# Reading the interface between a minibinder and a transglutaminase domain protein

The target is a transglutaminase domain-containing protein from Alteromonadaceae.

Target sequence: MPSQSSLAETPFFNFSHPSIQILLAKLDAETQLGKVLQAYKLIRDGISYNPYTFSEGEEALKASYASSHDSAYCIPKSALMVAVCRALGIPAKMGFADVKNHLSSPKLLAWLKTDLFVMHGYAQLYIDDKWVKCTPVFNKALCDKMGIKPLEFDGTQDSIFHPFTADGQAHMQYVTDHGTFDEMPVEMIFEASRKTYPHIDLLDKSILKQHQGGLEADLS

Starting minibinder sequence: MTEEEYKKLQEAYKFYRELMDAYDEYYLNAKKSGASDEIIDYLFDEYAKYFFIAKFIRRLMREYELEQ

Computed backbone of the complex, before any changes:
Amino acid sequence: MPSQSSLAETPFFNFSHPSIQILLAKLDAETQLGKVLQAYKLIRDGISYNPYTFSEGEEALKASYASSHDSAYCIPKSALMVAVCRALGIPAKMGFADVKNHLSSPKLLAWLKTDLFVMHGYAQLYIDDKWVKCTPVFNKALCDKMGIKPLEFDGTQDSIFHPFTADGQAHMQYVTDHGTFDEMPVEMIFEASRKTYPHIDLLDKSILKQHQGGLEADLS
Amino acid sequence: MTEEEYKKLQEAYKFYRELMDAYDEYYLNAKKSGASDEIIDYLFDEYAKYFFIAKFIRRLMREYELEQ
Repeated sequence: MPSQSSLAETPFFNFSHPSIQILLAKLDAETQLGKVLQAYKLIRDGISYNPYTFSEGEEALKASYASSHDSAYCIPKSALMVAVCRALGIPAKMGFADVKNHLSSPKLLAWLKTDLFVMHGYAQLYIDDKWVKCTPVFNKALCDKMGIKPLEFDGTQDSIFHPFTADGQAHMQYVTDHGTFDEMPVEMIFEASRKTYPHIDLLDKSILKQHQGGLEADLS
Repeated sequence: MTEEEYKKLQEAYKFYRELMDAYDEYYLNAKKSGASDEIIDYLFDEYAKYFFIAKFIRRLMREYELEQ
């Protein structure tokens, strides 16, 4: 039986925020699972993946950041899925893993100076008496440019591995799973980032200004 | 669109973002304080108005950004 803490509104899973209420009002499926699947698609494809929004700091970790902007990255997009599911009465937690061969661009890799993406965010949802993972993160337009299929989710199994391309080169690999959390582990996220990317001023907003079109524009 | 027109869209976007931020605060505070449904609905409608205006401006800005 999931705890009440996985249903709670929190500062980072802030489903009372009006931008999240607007999203919830769009969910018109006849079943609760149907609404979850609608939300997955709306979050995945309705909010462009832009990893440079990491420079927006702690505010960019909130569910309401993803719902109130046209682009965000893995953590706030997954947090939005968690917040929406909690509002629907579905226990949900935020999860994190370190990943290699993450979707990227030459510009992004030059900025990070490594192919290791720490603290990649995912959502864990309690559906039909079991926990399943999903990542409504990489939008269809980006996936098309990378030559991979968008990650589908039907609520019955974990959906966190992108399908192989014909040449196998764009395969994402989960290296370390840090588990799941009832609240956003803000200090853990920033400590891991500072340790892995010591050359980056994490709050230098000029990187976002130079990369307003995000990863999709990098690949154009 | 021209770079000058894009900069004007940036200024407009900032303006409507500031209105969105103000009305999300007003809405959330009104809910916490137990304000009437009429007041809460008014504040939500104002937020939603500025939300959709800002969203439209961002779509126009993104067309320019993707062309660069």

Every structure and binding outcome here is a model's prediction, and none has been measured in the lab.

## The second helix and its target partners

The first step, Arg58Asn with Arg62Ile, underperforms the starting binder in silico by a wide margin. These second-helix arginines form salt bridges with the target's Asp70 and Glu216, respectively. Neutral replacements cannot pair charges that way, which may contribute to the model finding no reliable placement. The starting binder remains the parent sequence, the best design so far and the base for new mutations.

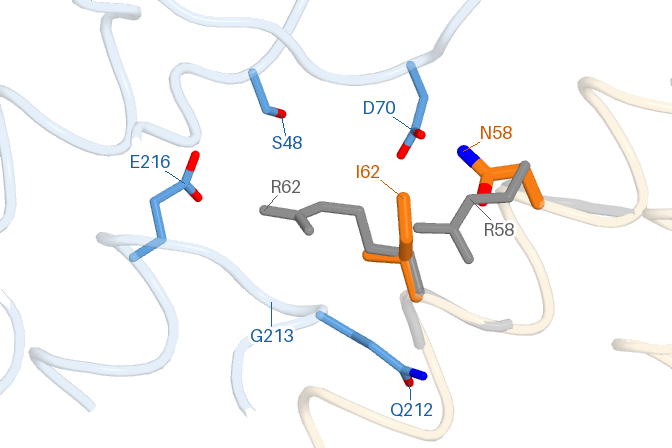
Arg58Asn and Arg62Ile overlaid on the parent pose, with old side chains gray, new ones orange, and target residues, including Asp70 and Glu216, blue. Throughout, dashed lines are the polar contacts of just the one model drawn; the text counts only contacts that most of the models share.

Tyr13Leu with Phe51Tyr underperforms in silico. Tyr51 still rests against the target's Ser19 and Ile22 and adds a hydrogen bond to its Ser67 backbone, while binder Arg62 gains contact with target Gly213. However, position 13 loses a faint contact with target His69, and binder Arg17 lets go of target Ser68 and His69. Those losses may outweigh the gains.

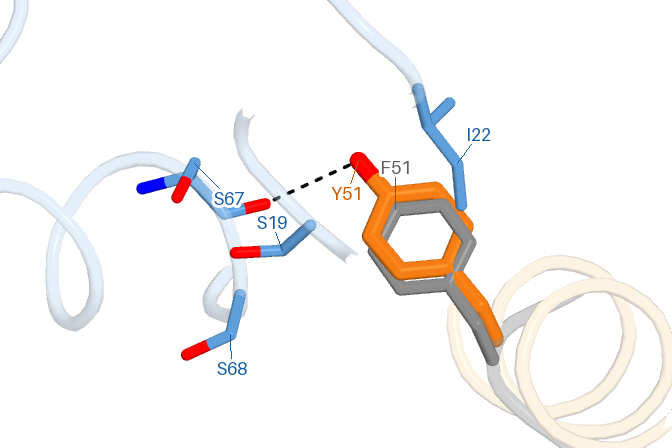
Phe51Tyr beside target Ser19, Ile22, Ser67 and Ser68.

Together, Phe44Met, Tyr47Ser and Leu66Val heavily underperform the parent sequence. The original rings both cover the target's Pro18 and Ile22, and Leu66 meets its Ala217. The variant cannot be placed with confidence, plausibly because it offers these residues much less nonpolar surface.

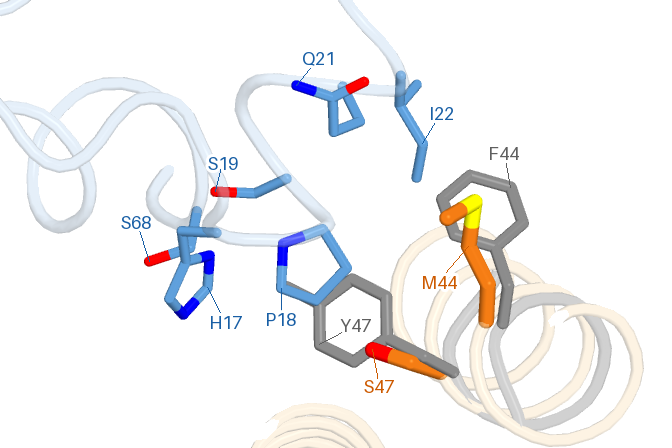
Phe44Met and Tyr47Ser on the parent pose, near target Pro18, Gln21 and Ile22.

## Both helices, facing target His69 and Pro18

The next step combines Arg17Met, Ala48Pro and Leu66Ala, and it underperforms sharply in silico. Arg17, on the first helix, hydrogen bonds to the target's His69 and Ser68 backbone, a job methionine is poorly suited to. Proline may disrupt the second helix near target Ile22, and alanine has less reach toward target Ala217. Any of these could explain why no dependable pose emerges.

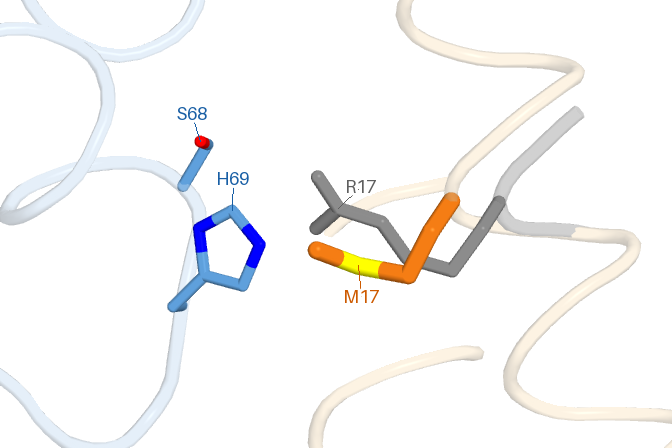
Arg17Met overlaid on the parent pose beside target Ser68 and His69.

With Leu28Asn, Tyr47Ser and Glu65Asn, the binder greatly underperforms its parent. Leu28 normally lies along target Ser16, His17 and Pro18, Tyr47 covers an overlapping patch, and Glu65 meets target Gln212. The model is unsure where this variant sits, which suggests that small polar groups cover the Pro18 patch poorly.

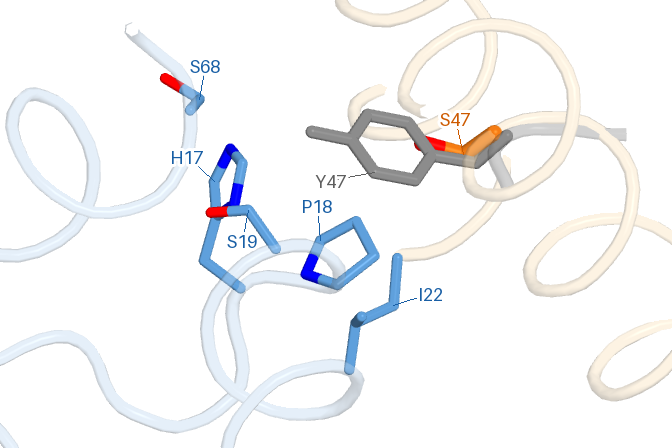
Tyr47Ser on the parent pose, facing target His17, Pro18, Ser19 and Ile22.

Phe44Trp, Tyr47Trp and Phe52Leu also underperform by a large margin. Phe52 only grazes target Ile22, whereas the other two rings lie against both Pro18 and Ile22. Tryptophan keeps them aromatic but may be too bulky, although there is no trustworthy pose to confirm it.

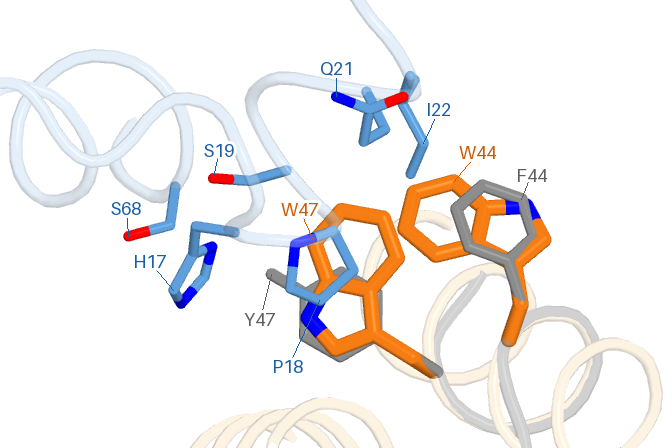
Phe44Trp and Tyr47Trp on the parent pose, around target Pro18 and Ile22.

Pairing Tyr27His with Glu65Lys gives a binder that strongly underperforms in silico. A smaller, more polar ring replaces the one on target Pro18, and the charge beside target Gln212 is reversed. The placement becomes uncertain, and either change could be responsible.

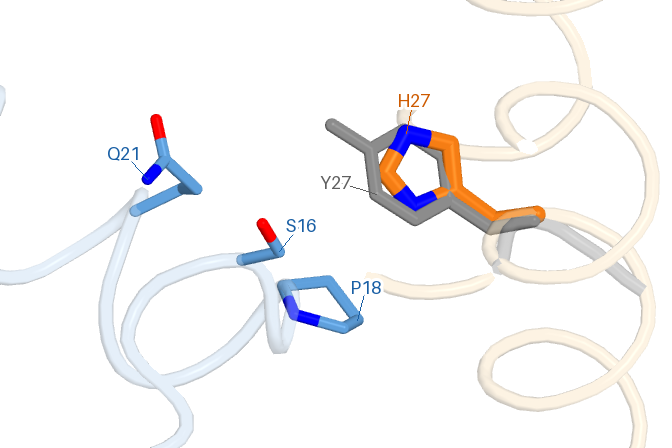
Tyr27His on the parent pose, next to target Ser16, Pro18 and Gln21.

Tyr47Phe with Phe52Tyr outperforms the parent sequence in silico. Phe47 keeps the contacts with target His17, Pro18, Ser19 and Ile22, so the old hydroxyl appears dispensable. Tyr52 brushes the target's Lys26 as well as Ile22, and binder Arg17 gains a further hydrogen bond to target Ser68. Neither mutation can take sole credit, and both enter the new parent sequence.

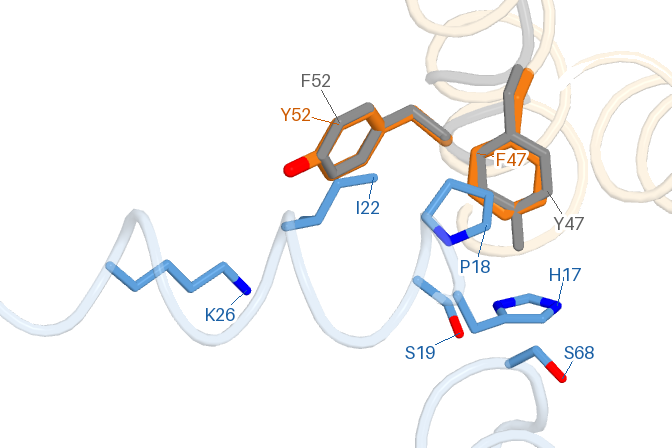
Tyr47Phe and Phe52Tyr with target residues including Pro18, Ile22 and Lys26.

## The binder's C-terminal stretch and the interface rim

Lys55Met with Glu67Ser underperforms the new parent substantially. Neither original residue holds a steady target contact, and of the replacements only Met55 skims the target, at Met146. Yet the pose shifts: Arg17 loses its new bond to target Ser68, Asp24 leaves target Pro18, and Leu28 leaves target Ser16. Contacts at the mutated positions do not explain the shift.

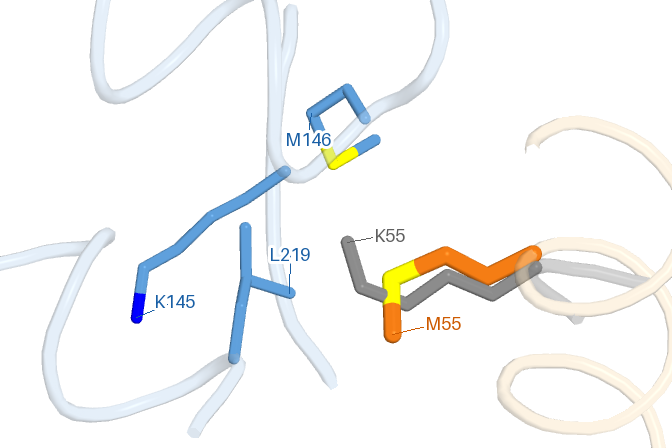
Lys55Met near target Lys145, Met146 and Leu219, with the parent overlaid on the variant's pose.

A step carrying Tyr27His, Tyr52Gly and Leu66Gln underperforms severely in silico. It again alters the ring on target Pro18 and puts a polar group where leucine meets target Glu216 and Ala217. Glycine removes only light contacts but may loosen the second helix. The model settles on no convincing arrangement.

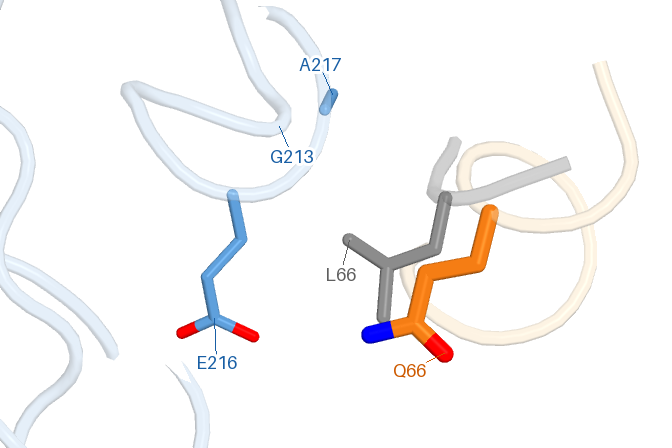
Leu66Gln on the parent pose, beside target Gly213, Glu216 and Ala217.

Asp24Lys and Glu25Arg together underperform by a long way. Asp24 hydrogen bonds to target His17 and touches Pro18, while Glu25 has no lasting target partner. Two long, positive side chains may crowd this edge or upset the local charge balance, but the pose is too uncertain to tell.

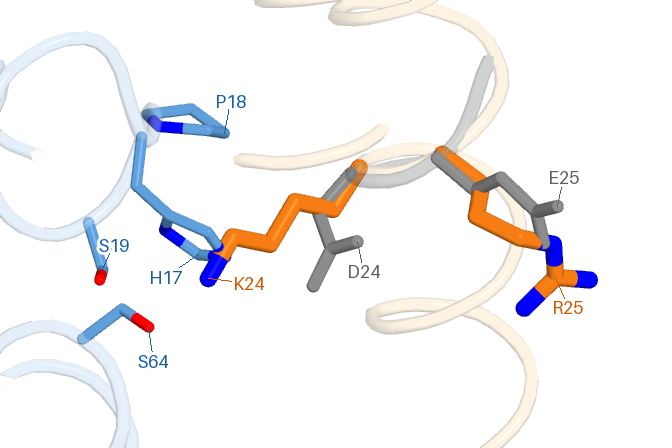
Asp24Lys and Glu25Arg on the parent pose, near target His17, Pro18 and Ser19.

The combination of Phe51Tyr, Arg58Leu and Leu66Glu greatly underperforms in silico. It adds a hydroxyl by target Ser19 and Ile22, removes the charge paired with target Asp70, and sets an acid beside target Glu216. Lost attraction and new repulsion could both account for the lack of a reliable placement.

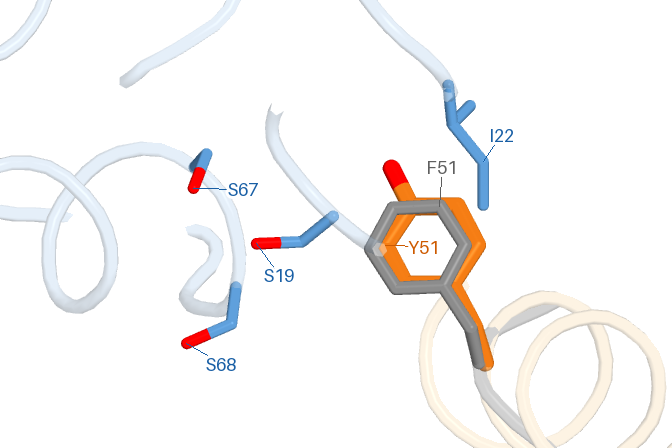
Phe51Tyr overlaid on the parent pose among target Ser19, Ile22, Ser67 and Ser68.

With Glu11Lys, Asp24Gly and Glu63Lys, the binder outperforms the parent sequence in silico. Positions 11 and 63 make no steady target contact before or after, and Gly24 gives up the hydrogen bond to target His17, only grazing Pro18. The contacts do not explain the gain, though a more positive overall charge might help. The His17 bond is evidently not essential, so its loss alone is unlikely to explain the earlier Asp24Lys step. All three mutations are carried forward.

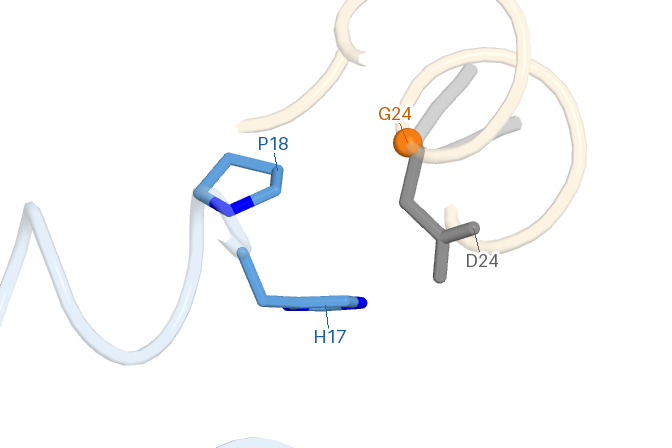
Asp24Gly beside target His17 and Pro18.

## The arginines and the central rings

Arg58Phe with Arg62Ala underperforms the updated parent in silico. Phe58 still lies against target Asp70, but the salt bridges to Asp70 and Glu216 disappear, as do a hydrogen bond to target Ser68 and contacts with its Ser19 and Gln212. Asp70 instead takes a hydrogen bond from binder Tyr13 and a salt bridge from binder Lys55, which may soften the loss.

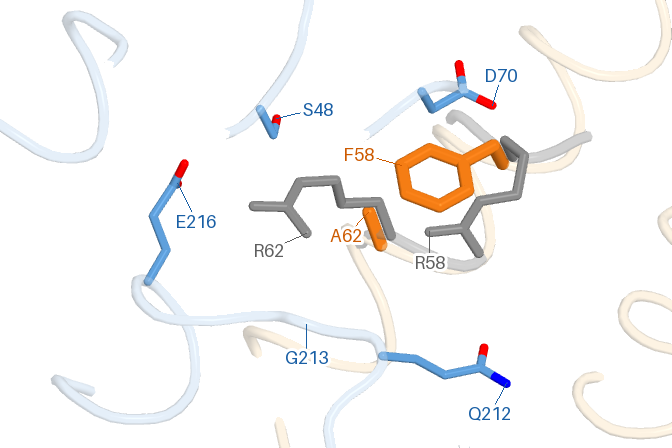
Arg58Phe and Arg62Ala with target residues including Asp70, Gln212 and Glu216.

Introducing Arg17Asn and Phe47Thr makes the binder underperform heavily. The shorter Asn17 no longer holds target Ser68 and His69, and Thr47 only skims the target's Pro18 and Ile22. The binder shifts, with Tyr27 and Leu28 leaving target Pro18 and Met20 arriving there. New contacts with target Gln21 and Ala25 apparently do not compensate.

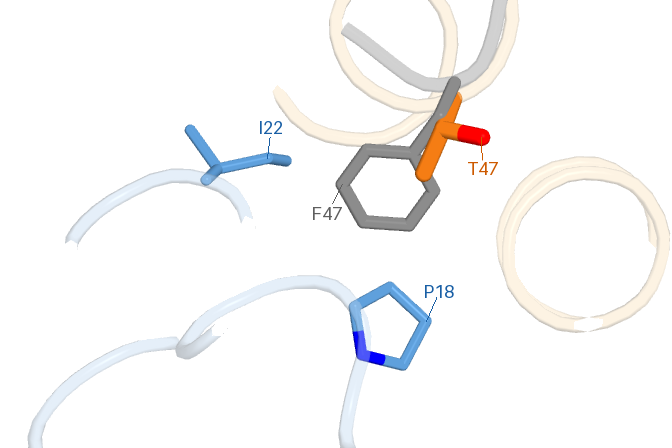
Phe47Thr near target Pro18 and Ile22, with the parent overlaid on the variant's pose.

Phe51Leu plus Arg62Pro underperforms the parent sequence in silico. Leu51 meets target Ser68 instead of Ser19 and Ile22, while Pro62 loses the salt bridge to target Glu216 and may bend the helix. In the shifted pose, binder Arg58 trades its salt bridge with target Asp70 for a hydrogen bond to Gln212. Neither mutation is kept.

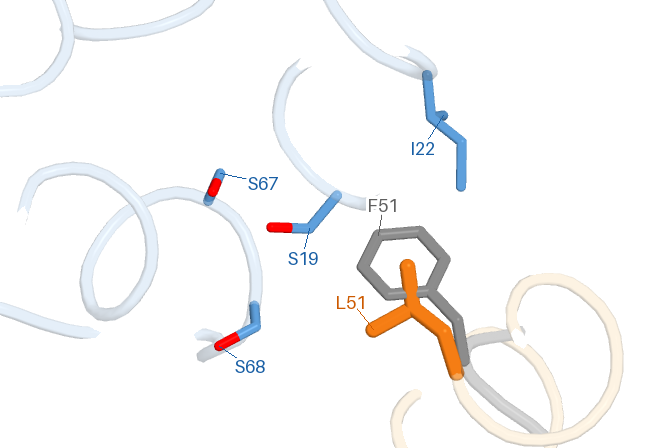
Phe51Leu among target Ser19, Ile22, Ser67 and Ser68.

## The whole interface

The best design carries Glu11Lys, Asp24Gly, Tyr47Phe, Phe52Tyr and Glu63Lys, and it far outperforms the starting binder in silico.

Final sequence: MTEEEYKKLQKAYKFYRELMDAYGEYYLNAKKSGASDEIIDYLFDEFAKYFYIAKFIRRLMRKYELEQ

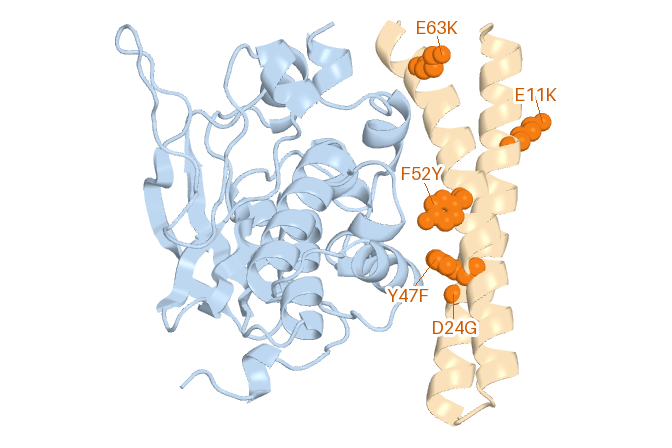
The final complex, with the target pale blue, the binder pale orange, and side chains that differ from the start as orange spheres.

The predictions favor a largely nonpolar cover over the target's Pro18 and Ile22, supplied by binder Tyr27, Leu28, Phe44, Phe47 and Phe51. Position 47 appears to suit a single six-membered ring, since every variant with serine, threonine or tryptophan there fares much worse.

Beyond that patch, they favor long, positive hydrogen bond donors: Arg17 for target Ser68 and His69, Arg58 for target Asp70, and Arg62 for target Glu216. Near the binder's end, they favor keeping Glu65 against target Gln212 and a nonpolar Leu66 against target Glu216 and Ala217.

Because every step combines mutations, these preferences are inferences. With that caution, the predictions argue against shrinking or greatly enlarging the central rings, neutralizing the interface arginines, or putting proline in the second helix.